Shaping a nanobody against a Streptomyces DUF6314 protein

The nanobody covers a surface made mostly of β-strands on a DUF6314 domain-containing protein from Streptomyces. Leucines and aromatic rings lie there among arginines and glutamines, beside a stretch of backbone open to hydrogen bonding.

The target, possibly one domain of the protein: MAHLTGRWTVHRVLRDLATGQEGTFRGTAVFRPAAGATHLLHVEDGGLTWNGVTGRAGRTLLLYGRPDGTADVRFADGRPFHPLDLRTGHWTTRHPCGRDRYDGTFTVVSADEWRLTWRTTGPAKDQLQHSVYRRADRP

The starting nanobody: QLQLVESGGGLVQAGGSMRLSCAASGSVGPYGMGWHRQAPGKQRELVAAISNGGPTYDDSVKGRFTISRDNTKNTVYLQMNSLKVEDTAVYYCARPMRRSVLYLYYWGQGTQVTVSS

Predicted structure:
């Protein structure tokens, strides 16, 4: 997980397959140590257009690394989200939430690029998000 | 373009009160609005949210903070009473994407609240 540390550009396409609505997010992702170095903060900040609404947007996730190089990913409030194992360069995972199911696919393309797809399915949901993360040059 | 503009922050002594406001420049719709805060070196955390189902609060602020909204002005308020040094943070107004799987939120620029002992 140490190779995630640093700054990345993010380009994300969002699609609601149930309604046909679409959106994009463009911004940065920073993976940095939290105070006390107990975990990494994954902080995104950028511009989001969704359902005709454009504005500044972002999120924060927490990554608790393990000695073997895997991680436990949590939401900003500490609730469990998913395990993460990128040691082979490909990872699939599932996060249940009520009657919805979130299916994630991580693909490491190179040292400087990785990709993430989330698909959400449920009684009233069918949503797709594709994200491309590219390492930003250090200043 | 949707912009969320926080105001009302500043310096206050412990035990004091402060009211934050968040004005939206675009339509916010029927979705909830909320306040989050981030102390230096810490993660951003939810403080309070308000939707058509009413307010919710983090346990650390229950009984001290009150969230309210004025739909005619597209404005959400956070009344903070009995402030503690631990409440020192940048406070952000946020609109959650109700249909978003990854908790992607529209955010304001933040307003600093500093509570001195």
């Amino acid at each position: 997980m140490a190779h995630l540390t640093g700054r990345w550009t993010v380009h994300r396409v969002l699609r609601d397959l149930a309604t046909g609505q679409e959106g994009t997010f463009r911004g940065t992702a920073v993976f940095r140590p939290a105070a006390g170095a107990t975990h990494l903060l994954h902080v995104e900040d950028g511009g989001l257009t969704w359902n005709g609404v454009t504005g500044r947007a972002g999120r924060t996730l927490l990554l608790y690394g393990r000695p073997d190089g895997t991680a436990d990913v949590r939401f900003a409030d500490g609730r469990p989200f998913h395990p993460l194992d990128l040691r082979t360069g490909h990872w699939t995972t599932r996060h249940p939430c009520g009657r919805d199911r979130y299916d994630g696919t991580f693909t490491v393309v190179s040292a400087d690029e990785w990709r993430l797809t989330w698909r959400t399915t449920g009684p009233a949901k069918d949503q797709l998000q594709h994200s491309v993360y590219r390492r930003a040059d250090r200043p | 373009q949707l912009q969320l503009v926080e105001s009302g922050g500043g310096l206050v002594q412990a035990g004091g009160s402060m009211r934050l406001s968040c004005a939206a420049s675009g339509s916010v719709g029927p979705y909830g609005m909320g306040w989050h805060r981030q102390a230096p070196g810490k993660q951003r955390e939810l403080v309070a949210a308000i939707s058509n189902g009413g307010p919710t609060y983090d346990d650390s602020v229950k009984g001290r903070f009150t969230i309210s909204r004025d739909n005619t002005k597209n404005t959400v308020y956070l009344q903070m009473n009995s402030l503690k040094v631990e409440d020192t943070a940048v406070y952000y107004c946020a609109r959650p994407m109700r249909r978003s799987v990854l908790y992607l939120y529209y955010w304001g620029q933040g307003t600093q609240v500093t509570v001195s002992s």

All structures and outcomes here are computed rather than measured, and shifts in binding reflect how a prediction rates each mutant's interface. Numbering is sequential along each chain and follows no antibody scheme. Each mutant is made from and compared with the best design so far, called the reference. Changes lie in the binder's CDR3 loop unless noted.

1. Q: Binder Val101 touches target Tyr102 and Thr120, and binder Leu104 lies against target Phe25, Leu48, Gly58 and Arg59. What do Val101→Pro and Leu104→Tyr do?

A: The mutant is predicted to bind better and becomes the reference. Pro101 meets target Leu14 and Trp50. Tyr104 keeps leucine's neighbours and adds hydrogen bonds to target Arg12 and Glu44. Those bonds, a stiffer loop or both may be responsible.

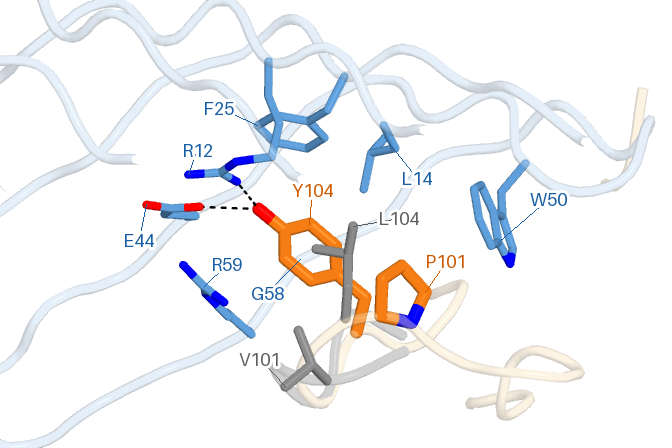
Leu104→Tyr and Val101→Pro, with old side chains gray, new ones orange and target residues, including Arg12, Glu44 and Trp50, blue. Only one of the repeated predictions is pictured each time, with dashes for its possible hydrogen bonds; the text follows the consensus of the predictions, so the two can differ.

2. Q: Binder Leu102 rests against target Tyr102, Trp118 and Gln129. How does Leu102→Phe fare?

A: It ranks lower and is set aside. The ring sits by target Leu14, Trp50, Gln127 and Gln129, and binder Arg99 loses its salt bridge to target Asp16. Fitting the larger side chain into this version of the loop seems to disturb its neighbours.

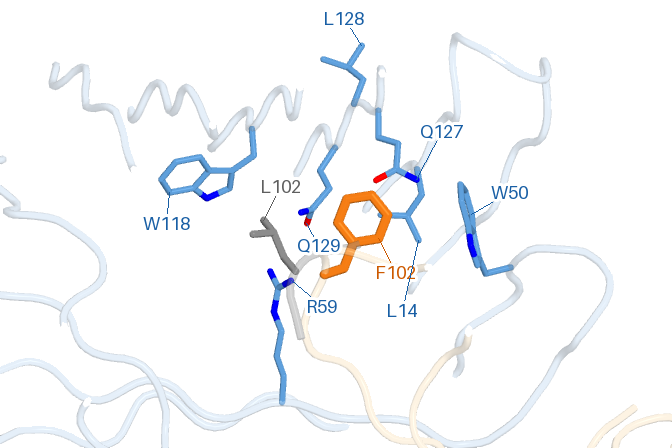
Leu102→Phe with target Leu14, Trp50, Trp118 and Gln129.

3. Q: Binder Pro101 contacts target Leu14 and Trp50, while binder Tyr104 hydrogen-bonds to target Arg12 and Glu44. What follows from Pro101→Asn with Tyr104→Ser?

A: The modelled interface deteriorates sharply, and the reference stays. The mutant cannot be placed reliably, so its contacts are unknown. Two small polar residues plausibly offer too little nonpolar surface.

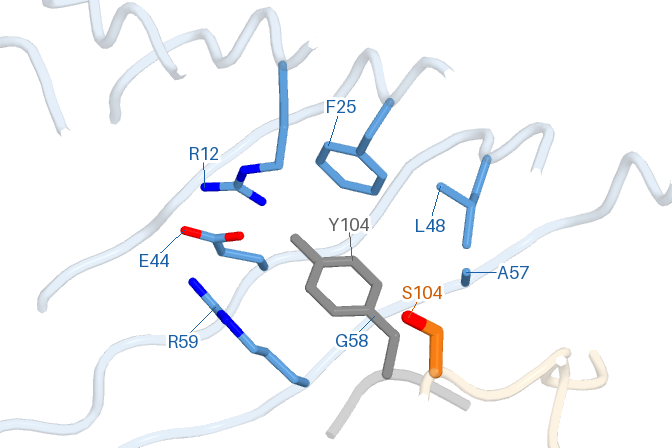
Tyr104→Ser, with the mutant overlaid on the earlier pose, near target Arg12, Phe25 and Glu44.

4. Q: Binder Arg99 forms a salt bridge with target Asp16, and binder Leu102 touches target Tyr102, Trp118 and Gln129. What happens with Arg99→Leu and Leu102→Phe?

A: The modelled interface improves, and both changes carry forward. Leu99 settles among target Leu14, Leu48 and Trp50, its backbone bonding to target Gln129. Phe102 now reaches target Arg59, Leu61, Phe81, Trp118 and Gln129. Only Leu99 separates this mutant from the second, so leucine probably claims the hydrophobic patch at target Trp50 and lets the ring sit elsewhere. A change that fails alone can thus belong to a successful pair.

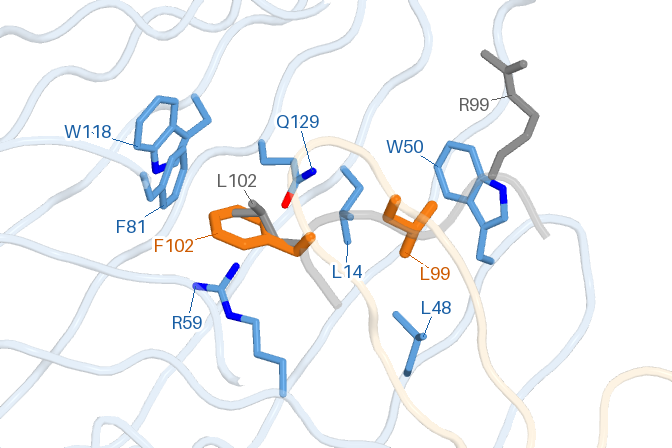
Arg99→Leu and Leu102→Phe, with the old binder overlaid on the new pose, near target Leu14, Trp50, Phe81 and Trp118.

5. Q: Binder Ser100 touches target Tyr102, while binder Tyr104 bonds to target Arg12 and covers target Phe25, Leu48 and Arg59. Do Ser100→Tyr and Tyr104→Thr help or hurt?

A: They are expected to hurt and are dropped. Tyr100 adds contacts with target Thr120, Lys125 and Gln127, but Thr104 only grazes its surroundings. The lost ring at 104 may outweigh the added one.

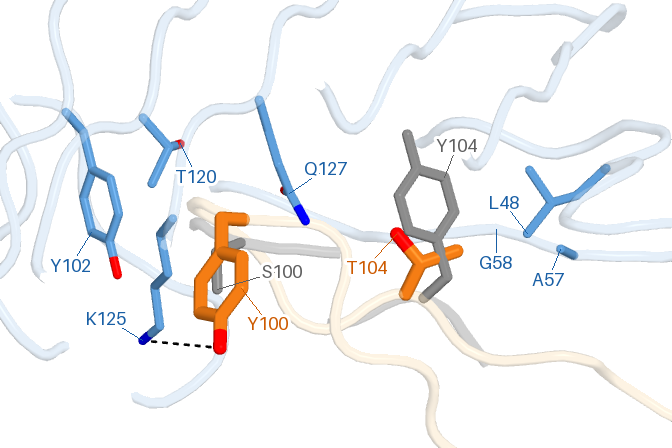
Ser100→Tyr and Tyr104→Thr with target Leu48, Tyr102 and Lys125.

6. Q: Binder Arg98 just brushes target Tyr102, and binder Tyr106 spans target Leu48, Val53, Gly55 and Ala57. Where do Arg98→Tyr and Tyr106→Leu leave the design?

A: It ranks far lower, so neither is kept. Tyr98 hydrogen-bonds to target Tyr102, but Leu106 retains only target Ala57, and binder framework Leu2 loses its backbone bond to target Thr54. Leucine may be too small to hold this stretch of strand.

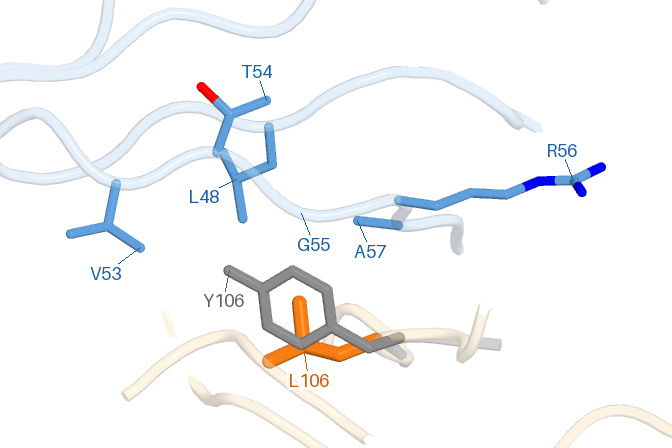
Tyr106→Leu with target Leu48, Val53, Gly55 and Ala57.

7. Q: Binder Tyr104 reaches target Arg12 and Phe25, and binder Tyr105 pairs its backbone with target Gly58. What comes of Tyr104→Ser with Tyr105→Arg?

A: This mutant is predicted to bind far worse and is discarded. No trustworthy arrangement of the complex emerges. Both mutants with Ser104 end this way, which casts suspicion on it, although neither tests it alone.

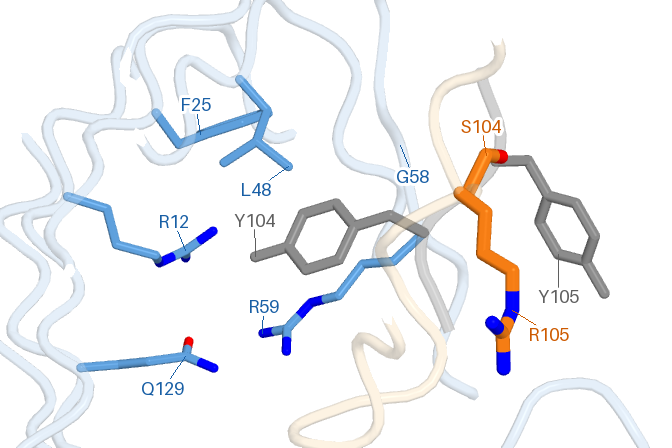
Tyr104→Ser and Tyr105→Arg with target Arg12, Phe25 and Gly58.

8. Q: Binder Leu99 sits among target Leu14, Leu48 and Trp50, and binder Tyr104 among target Arg12, Phe25, Leu48 and Arg59. What is the effect of Leu99→Trp and Tyr104→Gln?

A: The pair is expected to reduce affinity greatly, and the reference holds. Trp99 spreads toward target Arg15, Asp16 and Gln127, while Gln104 keeps only target Arg59. Both positions let go of target Leu48, suggesting poorer coverage of the hydrophobic surface.

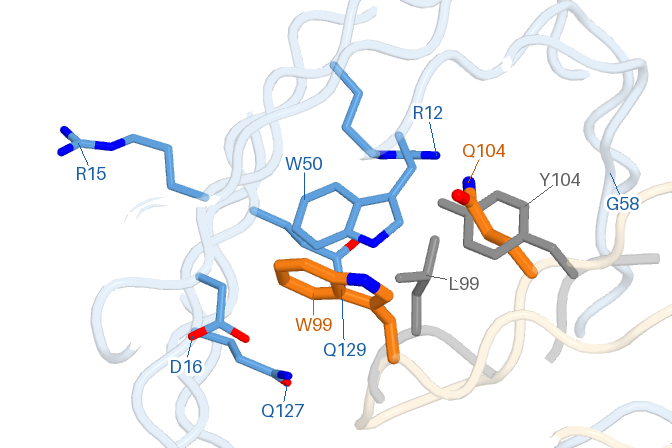
Leu99→Trp and Tyr104→Gln with target Arg12, Asp16 and Trp50.

9. Q: Binder Tyr105 engages target Gly58 through its backbone alone. Does Tyr105→Glu matter?

A: Yes, the modelled interface deteriorates, and tyrosine stays. The backbone bond survives, but binder Phe102 loses target Gln129, binder Tyr106 loses target Ala57, and binder Arg44 comes near the like charge of target Arg56. Glutamate may act indirectly by shifting how the binder sits.

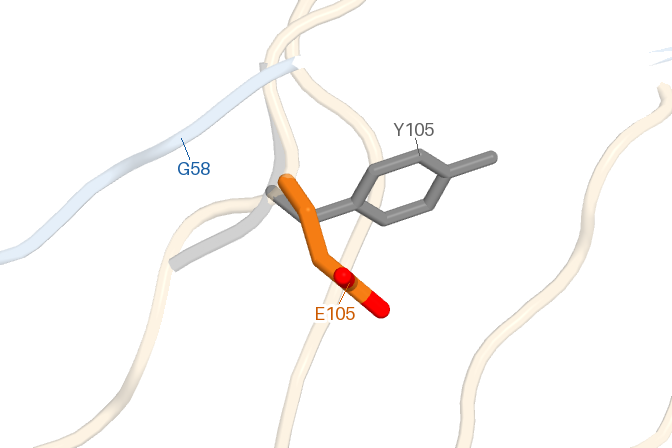
Tyr105→Glu beside target Gly58.

10. Q: With binder Leu99 against target Leu14, Leu48 and Trp50, and binder Tyr105 paired with target Gly58, how do Leu99→Met and Tyr105→Ser compare?

A: The mutant is predicted to bind worse and is not adopted. Met99 trades target Leu48 for target Gln127 and Gln129, and Ser105 preserves the backbone bond. The cost could lie in methionine's flexibility or in the missing ring at 105.

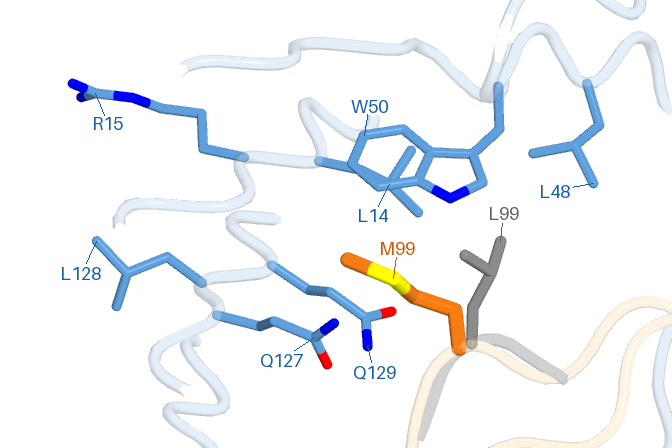
Leu99→Met with target Leu14, Leu48, Trp50 and Gln127.

11. Q: Binder Pro101 now touches target Phe81 and Tyr102, and binder Tyr104 bonds to target Arg12. What results from Pro101→Trp and Tyr104→Met?

A: The mutant ranks about the same, leaving the reference in place. Trp101 adds target Trp118. Met104 lacks the hydrogen bond but still covers target Phe25, Leu48 and Arg59. Nonpolar bulk may do much of the work at 104, or tryptophan may offset a loss.

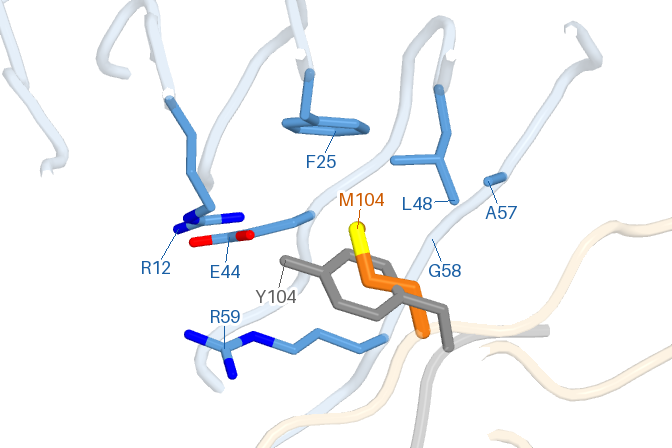
Tyr104→Met with target Arg12, Phe25, Leu48 and Arg59.

12. Q: Binder Pro30, in CDR1, has no consistent contact with the target. What does Pro30→Asp do?

A: Predicted binding is essentially unchanged, and proline stays. Aspartate finds no lasting partner on the target either, which probably explains why its charge is tolerated.

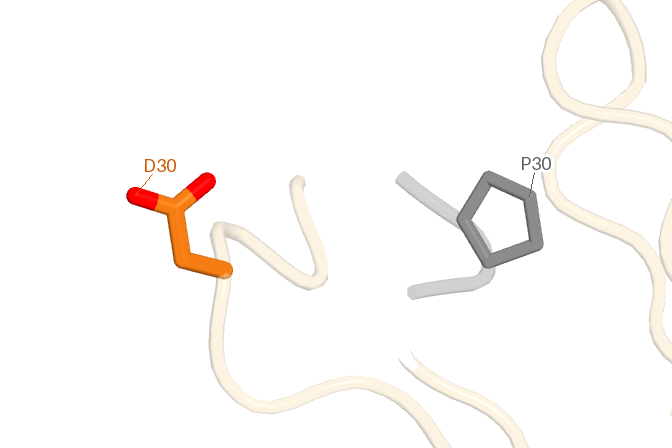
Pro30→Asp, with the old binder overlaid on the new pose and no target residue near enough to draw.

13. Q: Binder Gly32, also in CDR1, likewise lacks a stable contact with the target. What about Gly32→Thr?

A: This change is expected to enhance affinity and joins the reference. Thr32 makes no regular contact either, so direct contacts do not explain the gain. Threonine might restrict the backbone or support CDR3.

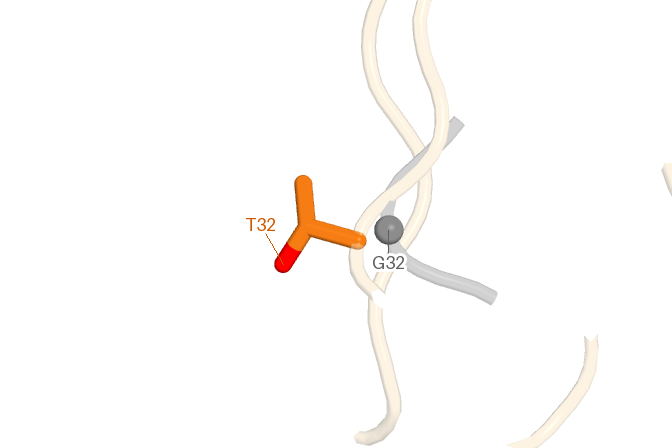
Gly32→Thr, with no target residue close enough to show.

14. Q: Binder Ser100 lies against target Tyr102 and Thr120, and its backbone bonds to target Thr120 and Gln129. How does Ser100→Gly fare?

A: The modelled interface holds about level, and serine is retained. Gly100 makes a backbone bond to target Gln127 instead, suggesting that the serine side chain contributes little.

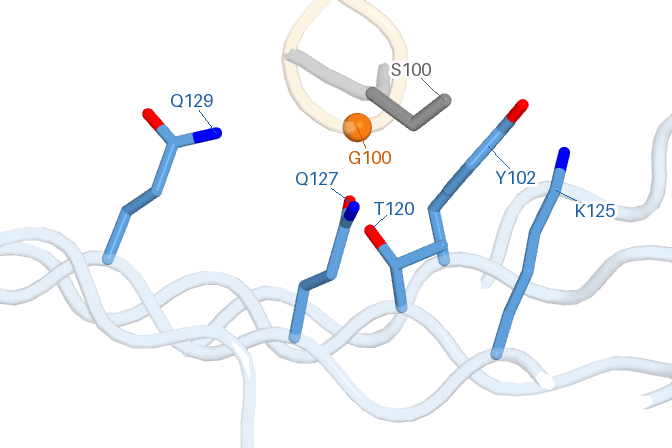
Ser100→Gly with target Tyr102, Thr120, Gln127 and Gln129.

15. Q: Binder Tyr105 still pairs with the backbone of target Gly58. What happens when Tyr105→Phe removes its hydroxyl?

A: The change is expected neither to help nor to hurt, so the reference stands. The backbone bond persists. Given the earlier changes here, the ring seems more useful than the hydroxyl.

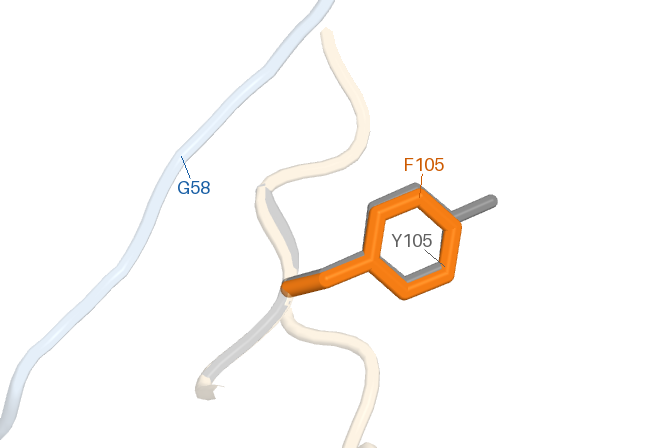
Tyr105→Phe beside target Gly58.

16. Q: Binder Pro101 meets target Phe81, Tyr102 and Trp118, and binder Tyr106 bonds to the backbone of target Val53. What do Pro101→Tyr and Tyr106→Trp bring?

A: The mutant ranks lower and is left behind. Tyr101 exchanges target Phe81 and Trp118 for target Phe75 and Cys97. Trp106 adds target Trp50 and bonds to the backbone of target Leu48 instead, while binder Leu99 loses touch with that leucine. The larger rings may displace the loop.

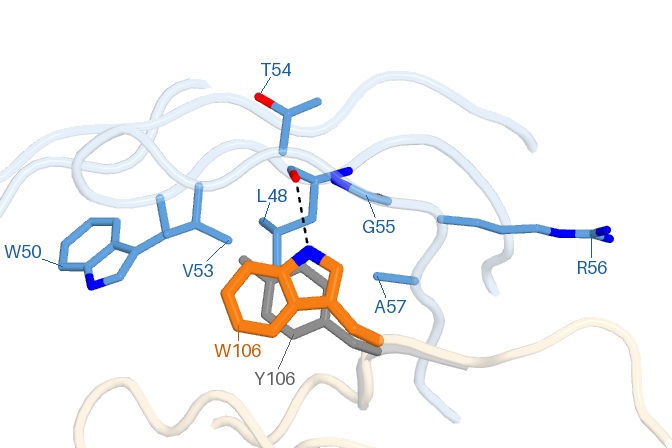
Tyr106→Trp with target Leu48, Trp50 and Val53.

17. Q: Binder Pro101 has the same aromatic neighbours, and binder Tyr104 now bonds to target Arg12 and Gln129. How do Pro101→Gln and Tyr104→Met perform?

A: They are expected to reduce affinity and are not kept. Gln101 holds only target Tyr102, and Met104 makes neither of tyrosine's bonds. Since Met104 is tolerated alongside Trp101, position 101 probably prefers a nonpolar ring, although those two mutants also differ at binder position 32.

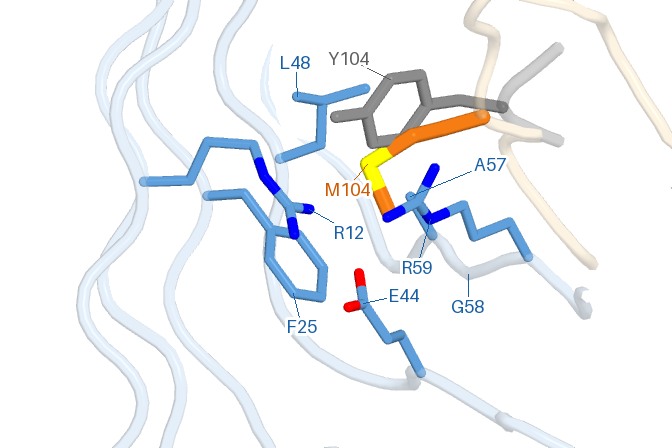
Tyr104→Met with target Arg12, Phe25, Leu48 and Gly58.

The best design is mutant 13, which carries Gly32→Thr, Arg99→Leu, Val101→Pro, Leu102→Phe and Leu104→Tyr. It is predicted to bind far better than the start, and its interface is modelled with confidence.

Its sequence: QLQLVESGGGLVQAGGSMRLSCAASGSVGPYTMGWHRQAPGKQRELVAAISNGGPTYDDSVKGRFTISRDNTKNTVYLQMNSLKVEDTAVYYCARPMRLSPFYYYYWGQGTQVTVSS

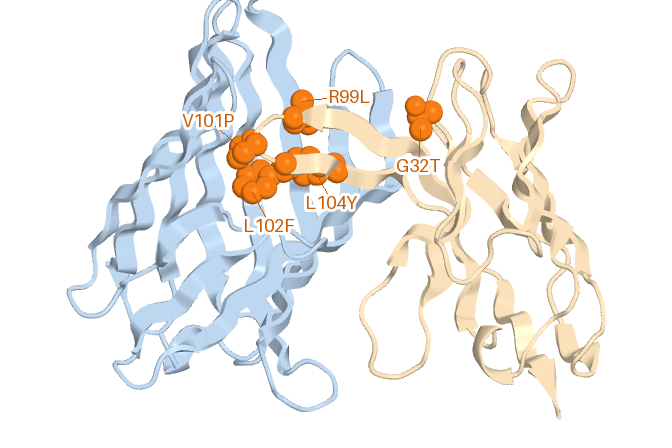
The final complex, with the target pale blue, the binder pale orange and side chains that differ from the start as orange spheres.

Against this target, the predictions favor a largely hydrophobic CDR3 held by backbone hydrogen bonds. Leucine at binder position 99 suits target Leu14, Leu48 and Trp50. With it in place, proline at 101 and phenylalanine at 102 cover the patch around target Phe81 and Trp118. Position 104 favors a large, mostly nonpolar side chain over target Phe25 and Leu48, with tyrosine also bonding to target Arg12. Tyrosine at 106 fits along target Val53 and Gly55.

The backbones of binder Leu2, Trp107 and Tyr105 pair with target Thr54, Arg56 and Gly58, respectively. The predictions also favor an aromatic ring at binder position 105 and threonine at 32, while tolerating aspartate at 30 and glycine at 100. They disfavor glutamate at 105, and phenylalanine at 102 while Arg99 remains. On the less certain evidence of paired changes, they also disfavor serine, threonine or glutamine at 104, amides or tyrosine at 101, and replacing Leu99 or Tyr106.